Substitutions in a minibinder against phosphohistidine phosphatase

The target is phosphohistidine phosphatase: MQRLILLRHGKAERESMSGDDHARRLTPRGRRDALEAGQRLAEMGFVPDLALVSDAARTQETWESLQPVCEACQVRIDPSLYHAEAQTVLDRVREAADGAGTILVIGHNPGLHELVLRLLIEGGASSDLLNTARSRFPTSAAAVFLFNGQGRPVYDGLMMPPRGGFD

The starting minibinder is: DDDDEDFDIEDYFDEDHIRILRAVRPGARGRFGRKRALVDNYRELKRRYRAGDRDLLREFRRLGITDPERLIHYIRTGLKYLLPEYFV

Here is the predicted structure of the unmutated complex.
Amino acid sequence: MQRLILLRHGKAERESMSGDDHARRLTPRGRRDALEAGQRLAEMGFVPDLALVSDAARTQETWESLQPVCEACQVRIDPSLYHAEAQTVLDRVREAADGAGTILVIGHNPGLHELVLRLLIEGGASSDLLNTARSRFPTSAAAVFLFNGQGRPVYDGLMMPPRGGFD
Amino acid sequence: DDDDEDFDIEDYFDEDHIRILRAVRPGARGRFGRKRALVDNYRELKRRYRAGDRDLLREFRRLGITDPERLIHYIRTGLKYLLPEYFV
């Protein structure tokens, strides 16, 4: 694995038709933001060849919305990523690392946000960058890390939608 | 710093976590305008869970939460990491 992209799912409806949190779907804004996030990642050269996606409806719909910009990407829907802690996300990435160059994770806060901050700290990020990333990690935000075989992640990009999204 | 006019809980947590944190204190308003209120609501969540509060346990079932201890730990870990100034 050379790159890791950590993407929070798009904005979701407050309730599902069944009442289950797992079944909450993206809002129309959430779908537009997810496509925009995918397009921006592709413009920066961050195109995944493997996506690890939580099995919640909102994370799968985020993948479906951005999929047009990464047609050759293999996807794995993984139930263990639903509300996963940062360590669980990292473990799943490490298990998949030998089979992929660029891995996209589509997951949930607070675990995903915590993993972003953990990797920034491990990579020696400046206090300004760390403070920016800590201040928020909203729906459709993405953080990109480069792994150069030295065992330390290097910050490679941070993308945040405007507050309130593009709506 | 902790000037809450810039704070938005949706930047940190998913809606199901927000709903639980808002609901655990009777008479609480529906917003977290202050980071301290969020931590106070987490502490109340923990106290009610330890007490076996039947209304809280019913809310967990309604939301499809099958491992409340994992959820509470997950919320605490997020709060401690994201808002360390409130966890001394």

All structures and binding changes here are computed, not measured, and reflect how a model rates each variant's predicted interface.

The first mutant is D11L. Binder D11 sits in a loop, where it forms salt bridges with target R136 and R163 and backbone hydrogen bonds with target N109 and F137. Against the starting design, D11L loses on predicted affinity. The model cannot place it reliably, so there are no new contacts to read. A greasy side chain is probably a poor neighbor for these arginines, and D11 stays.

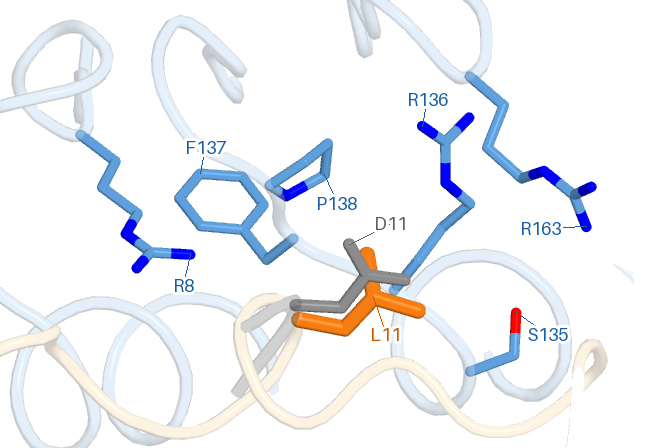
Binder D11L near target R136, F137 and R163, with the old side chain gray, the new one orange and target residues blue. The close-ups each come from a single predicted structure, whose polar contacts are dashed; the discussion ignores those that don't recur across predictions.

L63G removes a leucine in binder helix 3 that only grazes target D21. Modelled against the target, it shows no real change in affinity and is not kept. The glycine also just brushes that aspartate, while binder D16 picks up packing on target H83, and binder Y81 on target R118. The leucine side chain seems to contribute little.

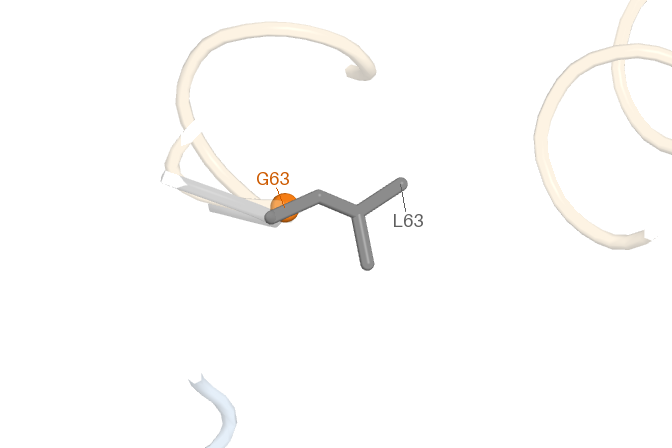
Binder L63G, with no target residue near enough to draw.

R19Y replaces an arginine in binder helix 1 that lightly touches target R14 and E15. Its predicted affinity is lower than that of the best design so far, so R19 stays. No dependable binding mode emerges, and the old contacts are too faint to explain the loss.

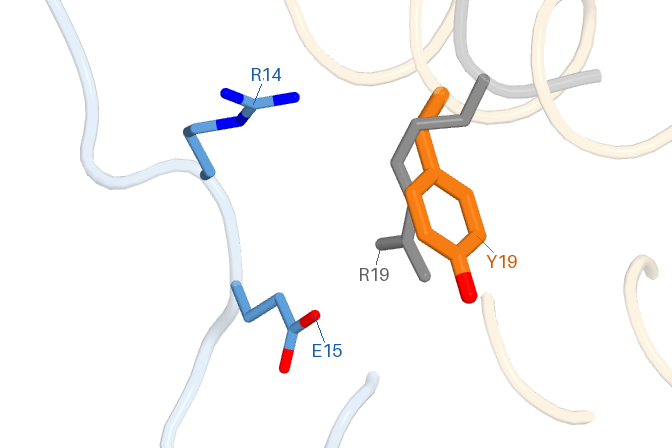
Binder R19Y beside target R14 and E15.

H73G strips the side chain from a histidine in binder helix 4 that just reaches target E85. The prediction is about equal affinity, and the histidine is retained. Glycine makes no lasting target contact, binder R70 loses its hydrogen bond to the target H83 backbone, and binder Y74 stops packing on target A84 and E85. Those contacts appear dispensable in this design.

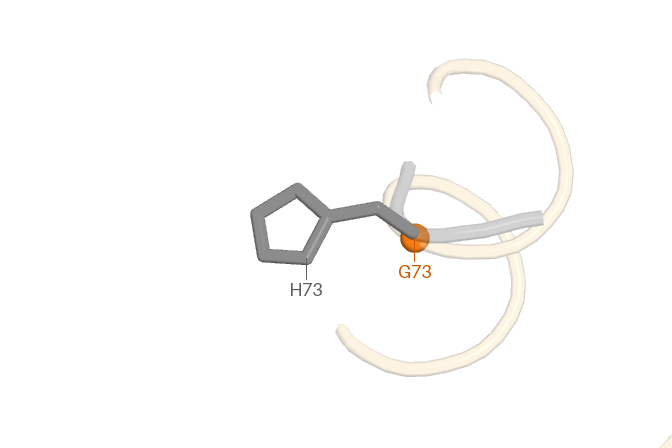
Binder H73G, with the old binder laid onto the new pose and no target residue in drawing range.

D14N turns a binder loop aspartate into its neutral amide. D14 forms salt bridges with target R8 and R58, hydrogen bonds with target H9 and H108, and packs on target H83. Against the best design so far, the mutant loses on predicted affinity and is dropped. Its placement is uncertain, but asparagine is nearly the same shape as aspartate, which points to the missing charge. A carboxylate plausibly suits this cluster of arginines and histidines much as a phosphate would.

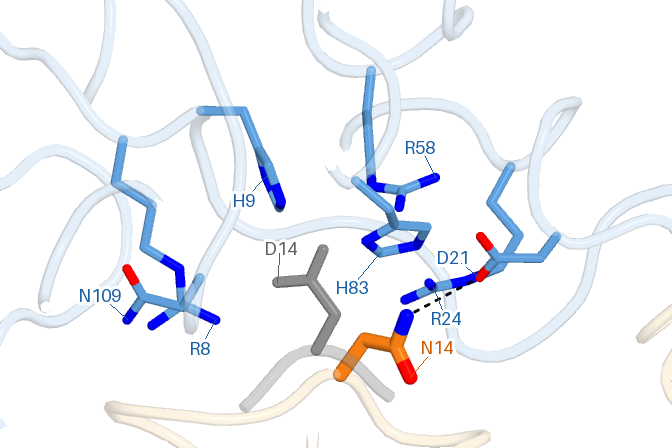
Binder D14N among target R8, H9, R58 and H83.

P84E puts an acid in the loop after binder helix 4, where proline packs on target R134. The computed result is a loss in affinity, so P84 stays. Although glutamate could in principle pair with that arginine, the model finds no convincing complex. Proline's rigidity or its packing may matter more here than a complementary charge.

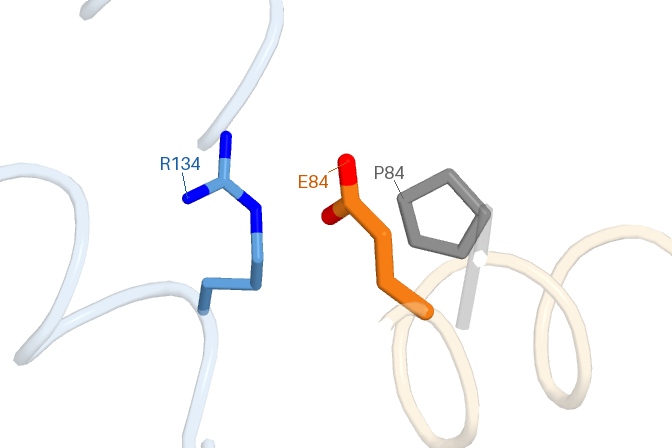
Binder P84E next to target R134.

The next mutant combines L63N and Y74R. Binder L63 skims target D21. Binder Y74, in helix 4, packs on target H83, A84, E85, P110 and G111 and hydrogen bonds to the target backbone at A84, N109 and G111. Expected affinity is about the same as for the best design so far, and neither substitution is kept. Binder N63 has no stable partner, while R74 packs on target H83 and bonds to its backbone, a bond that binder R70 loses. The tyrosine's broad footprint may be worth less than it looks, though the paired change makes that uncertain.

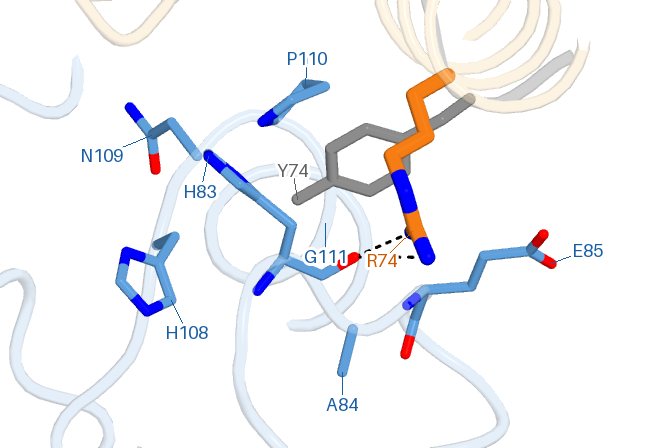
Binder Y74R near target H83, A84, E85 and P110.

Y12E replaces a binder loop tyrosine that packs on target H113 and S135, hydrogen bonds to the backbone of target R134 and S135, and uses its own backbone to bond with target N109. The prediction is an affinity loss, and Y12 stays. The mutant has no trustworthy docked position. Glutamate likely cannot replace the ring's packing, and its charge would be costly to shield from water.

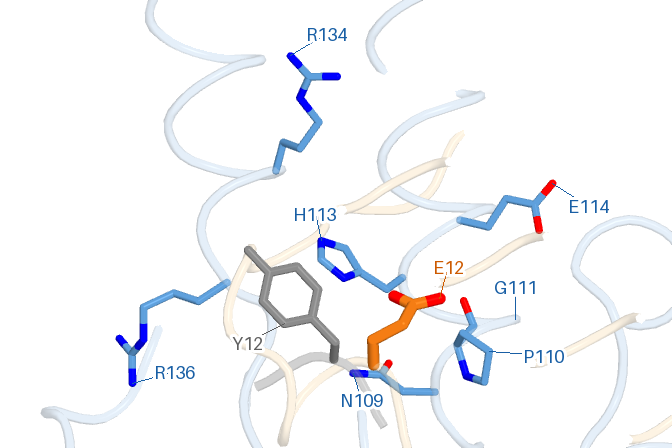
Binder Y12E laid onto the earlier design's pose, near target N109, H113, E114 and R134.

D11Q puts a neutral, polar side chain at the binder position that pairs with target R136 and R163. Against the best design so far, it ties on predicted affinity and is not adopted. The binder shifts, and Q11 packs on and hydrogen bonds to target R163. Binder Y74 gains contact with target H113, and binder R70 with target E85, while binder E10, Y12 and F13 each give up an interaction. Since glutamine is tolerated and leucine is not, polarity seems more important here than charge.

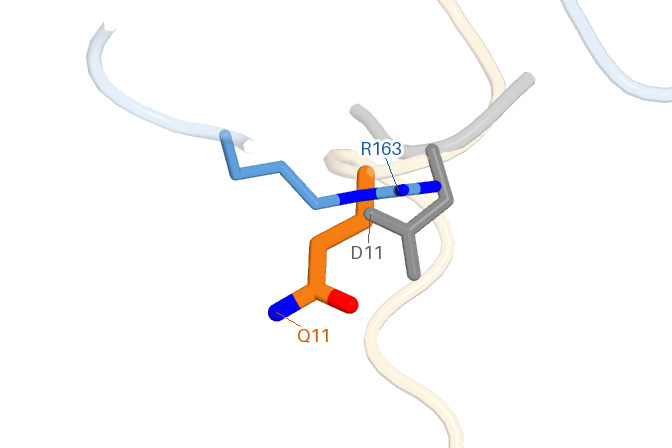
Binder D11Q beside target R163, with the old binder laid onto the new pose.

R70V removes an arginine in binder helix 4 that hydrogen bonds to the target H83 backbone. Modelled against the target, it gives essentially no change in affinity, so R70 remains. Valine holds no steady contact, but binder D11, D16 and H17 gain packing on target P138, H83 and P110, respectively. Either these compensate or the hydrogen bond adds little.

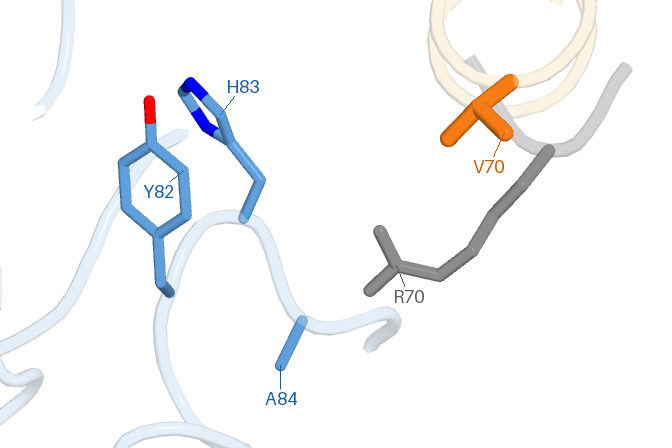
Binder R70V near target Y82, H83 and A84.

R19P returns to the binder arginine at the fringe of target R14 and E15. Its computed affinity is lower than that of the best design so far, and it is discarded. The model settles on no clear arrangement. Proline could disturb helix 1, but tyrosine also loses here, so arginine may supply something that its target contacts do not reveal.

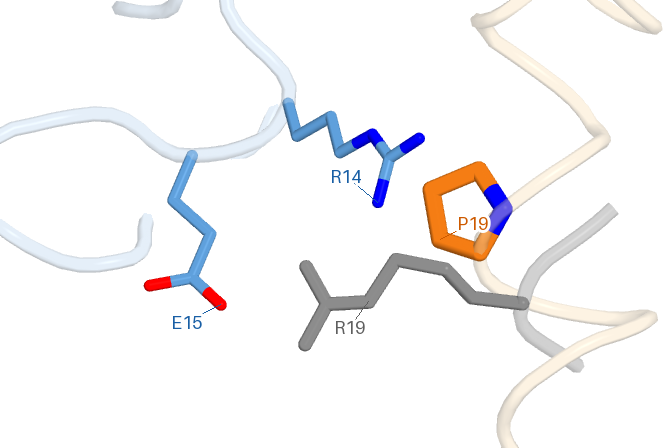
Binder R19P beside target R14 and E15.

Y74N shrinks the binder tyrosine that lies across target H83 to E85 and N109 to G111. The prediction is an affinity gain, making this the best design so far. Binder N74 hydrogen bonds to the target H83 backbone and packs on target P110. Binder H73 now packs on target E85, although binder R70 loses its bond to target H83 and binder L82 leaves target H113. A compact amide may meet this exposed backbone with less crowding than a large ring.

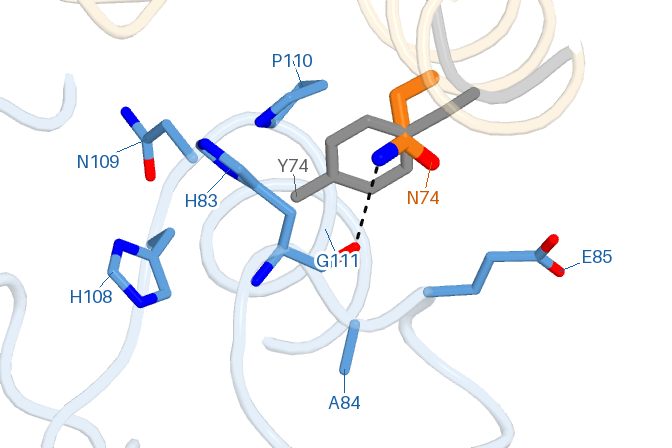
Binder Y74N near target H83, E85, N109 and P110.

On the Y74N background, D14V puts a branched hydrophobic residue in place of the binder aspartate that engages target R8, H9, R58 and H108. Against the best design so far, it loses heavily on predicted affinity, and D14 stays. No reliable complex is predicted. Valine offers neither charge nor side-chain hydrogen bonds, and together with D14N it suggests that this pocket needs an anion.

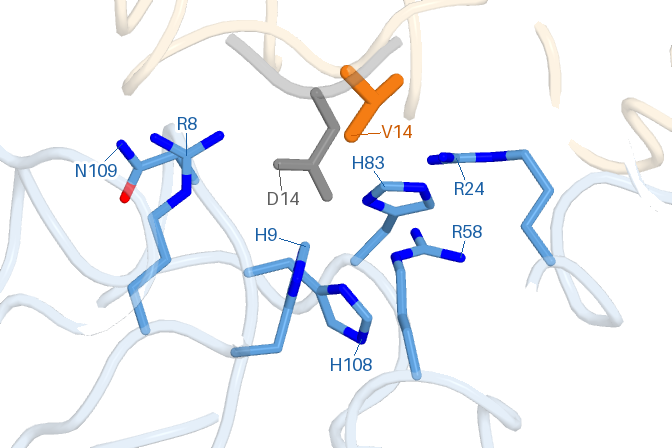
Binder D14V laid onto the earlier design's pose, among target R8, H9, R58 and H108.

D16R and T77K come together. Binder D16, in helix 1, packs on and hydrogen bonds to target H83 but also lies against the like-charged target D21. Binder T77, in helix 4, packs on target E114. The computed result is a loss in affinity, and both are dropped. The new contacts look attractive: binder R16 packs on target D21 and H83 and bonds to target Y82, and binder K77 forms salt bridges with target E85 and E114. However, binder N74 loses its hold on target H83 and P110, and binder H73 leaves target E85. Those losses may outweigh the new pairings, though neither substitution can be blamed individually.

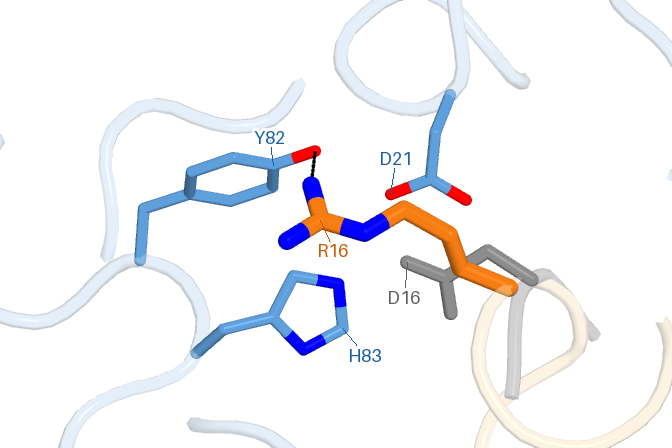
Binder D16R near target D21, Y82 and H83.

Y81I changes a tyrosine in binder helix 4 that rests on target E114 and L117. Its predicted affinity is far higher than that of the best design so far, so it is carried forward with Y74N. I81 keeps both contacts and adds target H113. Binder T77 gains packing on target P110, and binder R19 on target E15, while binder Y12, F13 and H17 each shed a contact. The smaller aliphatic side chain probably fits this patch more snugly and lets the helix seat better.

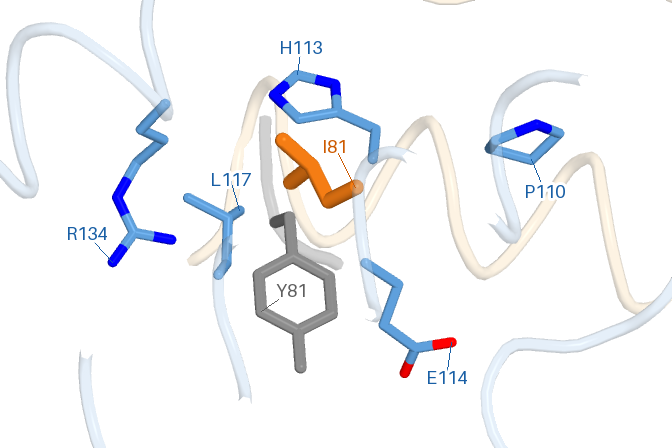
Binder Y81I against target H113, E114 and L117.

Next, R62E is paired with N74L. Binder R62, in helix 3, brushes target G19 and D20, and binder N74 bonds to the target H83 backbone and packs on target P110. The prediction is an affinity loss, so neither is kept. E62 makes no persistent contact, and L74 packs on target H83, E85 and P110 without the hydrogen bond. Among other shifts, salt bridges disappear between binder D11 and target R163 and between binder R19 and target E15. Losing the amide is a plausible cause, but so is placing an acid near target D20, and this mutant cannot separate them.

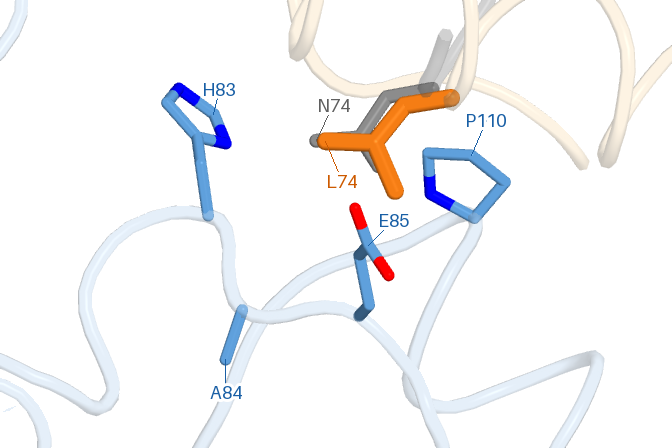
Binder N74L near target H83, A84, E85 and P110.

Another mutant combines D16S with H73R. Binder D16 bonds to target H83 while sitting close to the negative target D21, and binder H73 packs on target E85. Against the best design so far, the pair wins on predicted affinity, and both are carried forward. S16 still packs on target D21 but no longer contacts target H83, which binder R70 now packs on. R73 adds a salt bridge to target E85. Relief of charge repulsion and the new ion pair are both reasonable explanations, and either or both could be responsible.

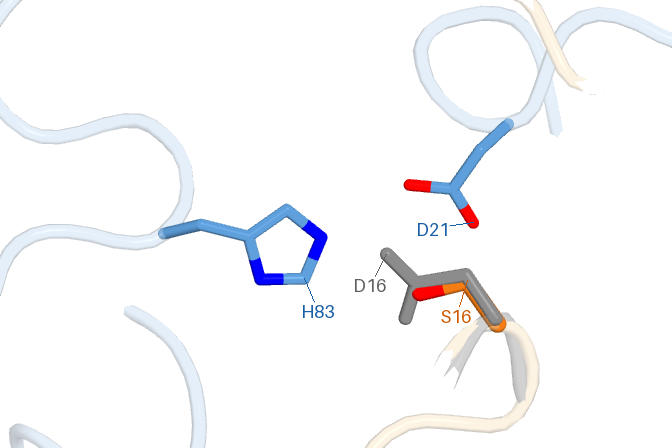
Binder D16S beside target D21 and H83.

E15D is tested with K80I. Binder E15, in helix 1, packs on target R14 and R24, while binder K80, in helix 4, only skirts target R134. Modelled against the target, the mutant shows no appreciable change in affinity and is not kept. Binder D15 forms a salt bridge with target R24, and I80 has no consistent partner. The shorter acid may simply trade packing for an ion pair of similar value.

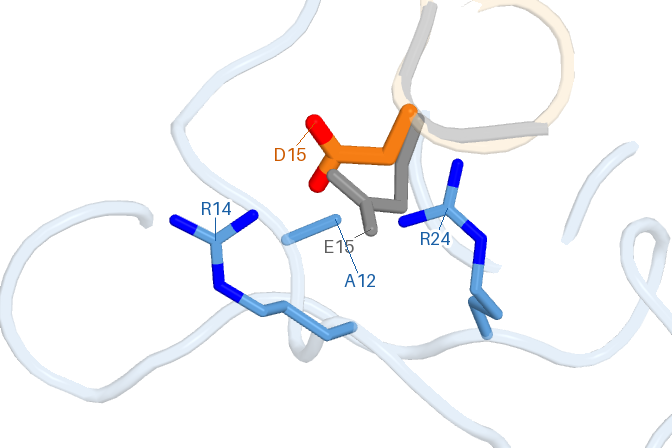
Binder E15D near target A12, R14 and R24.

The best design overall carries D16S, H73R, Y74N and Y81I, and its predicted affinity is far better than that of the start. Its sequence is: DDDDEDFDIEDYFDESHIRILRAVRPGARGRFGRKRALVDNYRELKRRYRAGDRDLLREFRRLGITDPERLIRNIRTGLKILLPEYFV

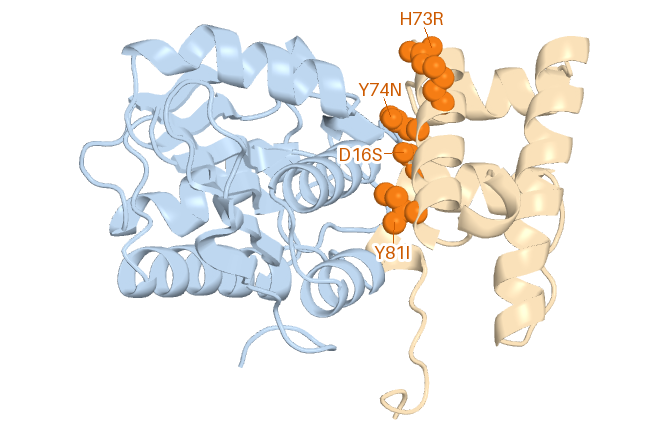
The whole final complex, with the target pale blue, the binder pale orange and the side chains that differ from the start as orange spheres.

The predictions favor a binder that presents an acidic loop to the target's basic residues. Binder position 14 is best left as aspartate, which pairs with target R24 and R58 in the final model, since both neutral replacements lose. Binder position 11 favors a polar side chain near target R163, and position 12 favors tyrosine over an acid against target H113 and S135. Binder E10 also pairs with target K11, though no mutant tests it.

Along binder helix 4, the predictions favor compact side chains: isoleucine at 81 against target H113, E114 and L117, which gives the largest gain, and asparagine at 74 against the target H83 backbone. Near the target's acids, they favor the combination of a small neutral residue at binder 16, beside target D21, and arginine at binder 73, beside target E85. The side chains at binder 63 and 70 appear more forgiving.

The modelled results argue against hydrophobic residues at binder 11 or 14, tyrosine or proline in place of binder R19, glutamate in place of binder P84, and the pairs D16R with T77K and R62E with N74L. Extra salt bridges or a broader footprint do not by themselves raise predicted affinity, so check what each substitution displaces elsewhere in the interface.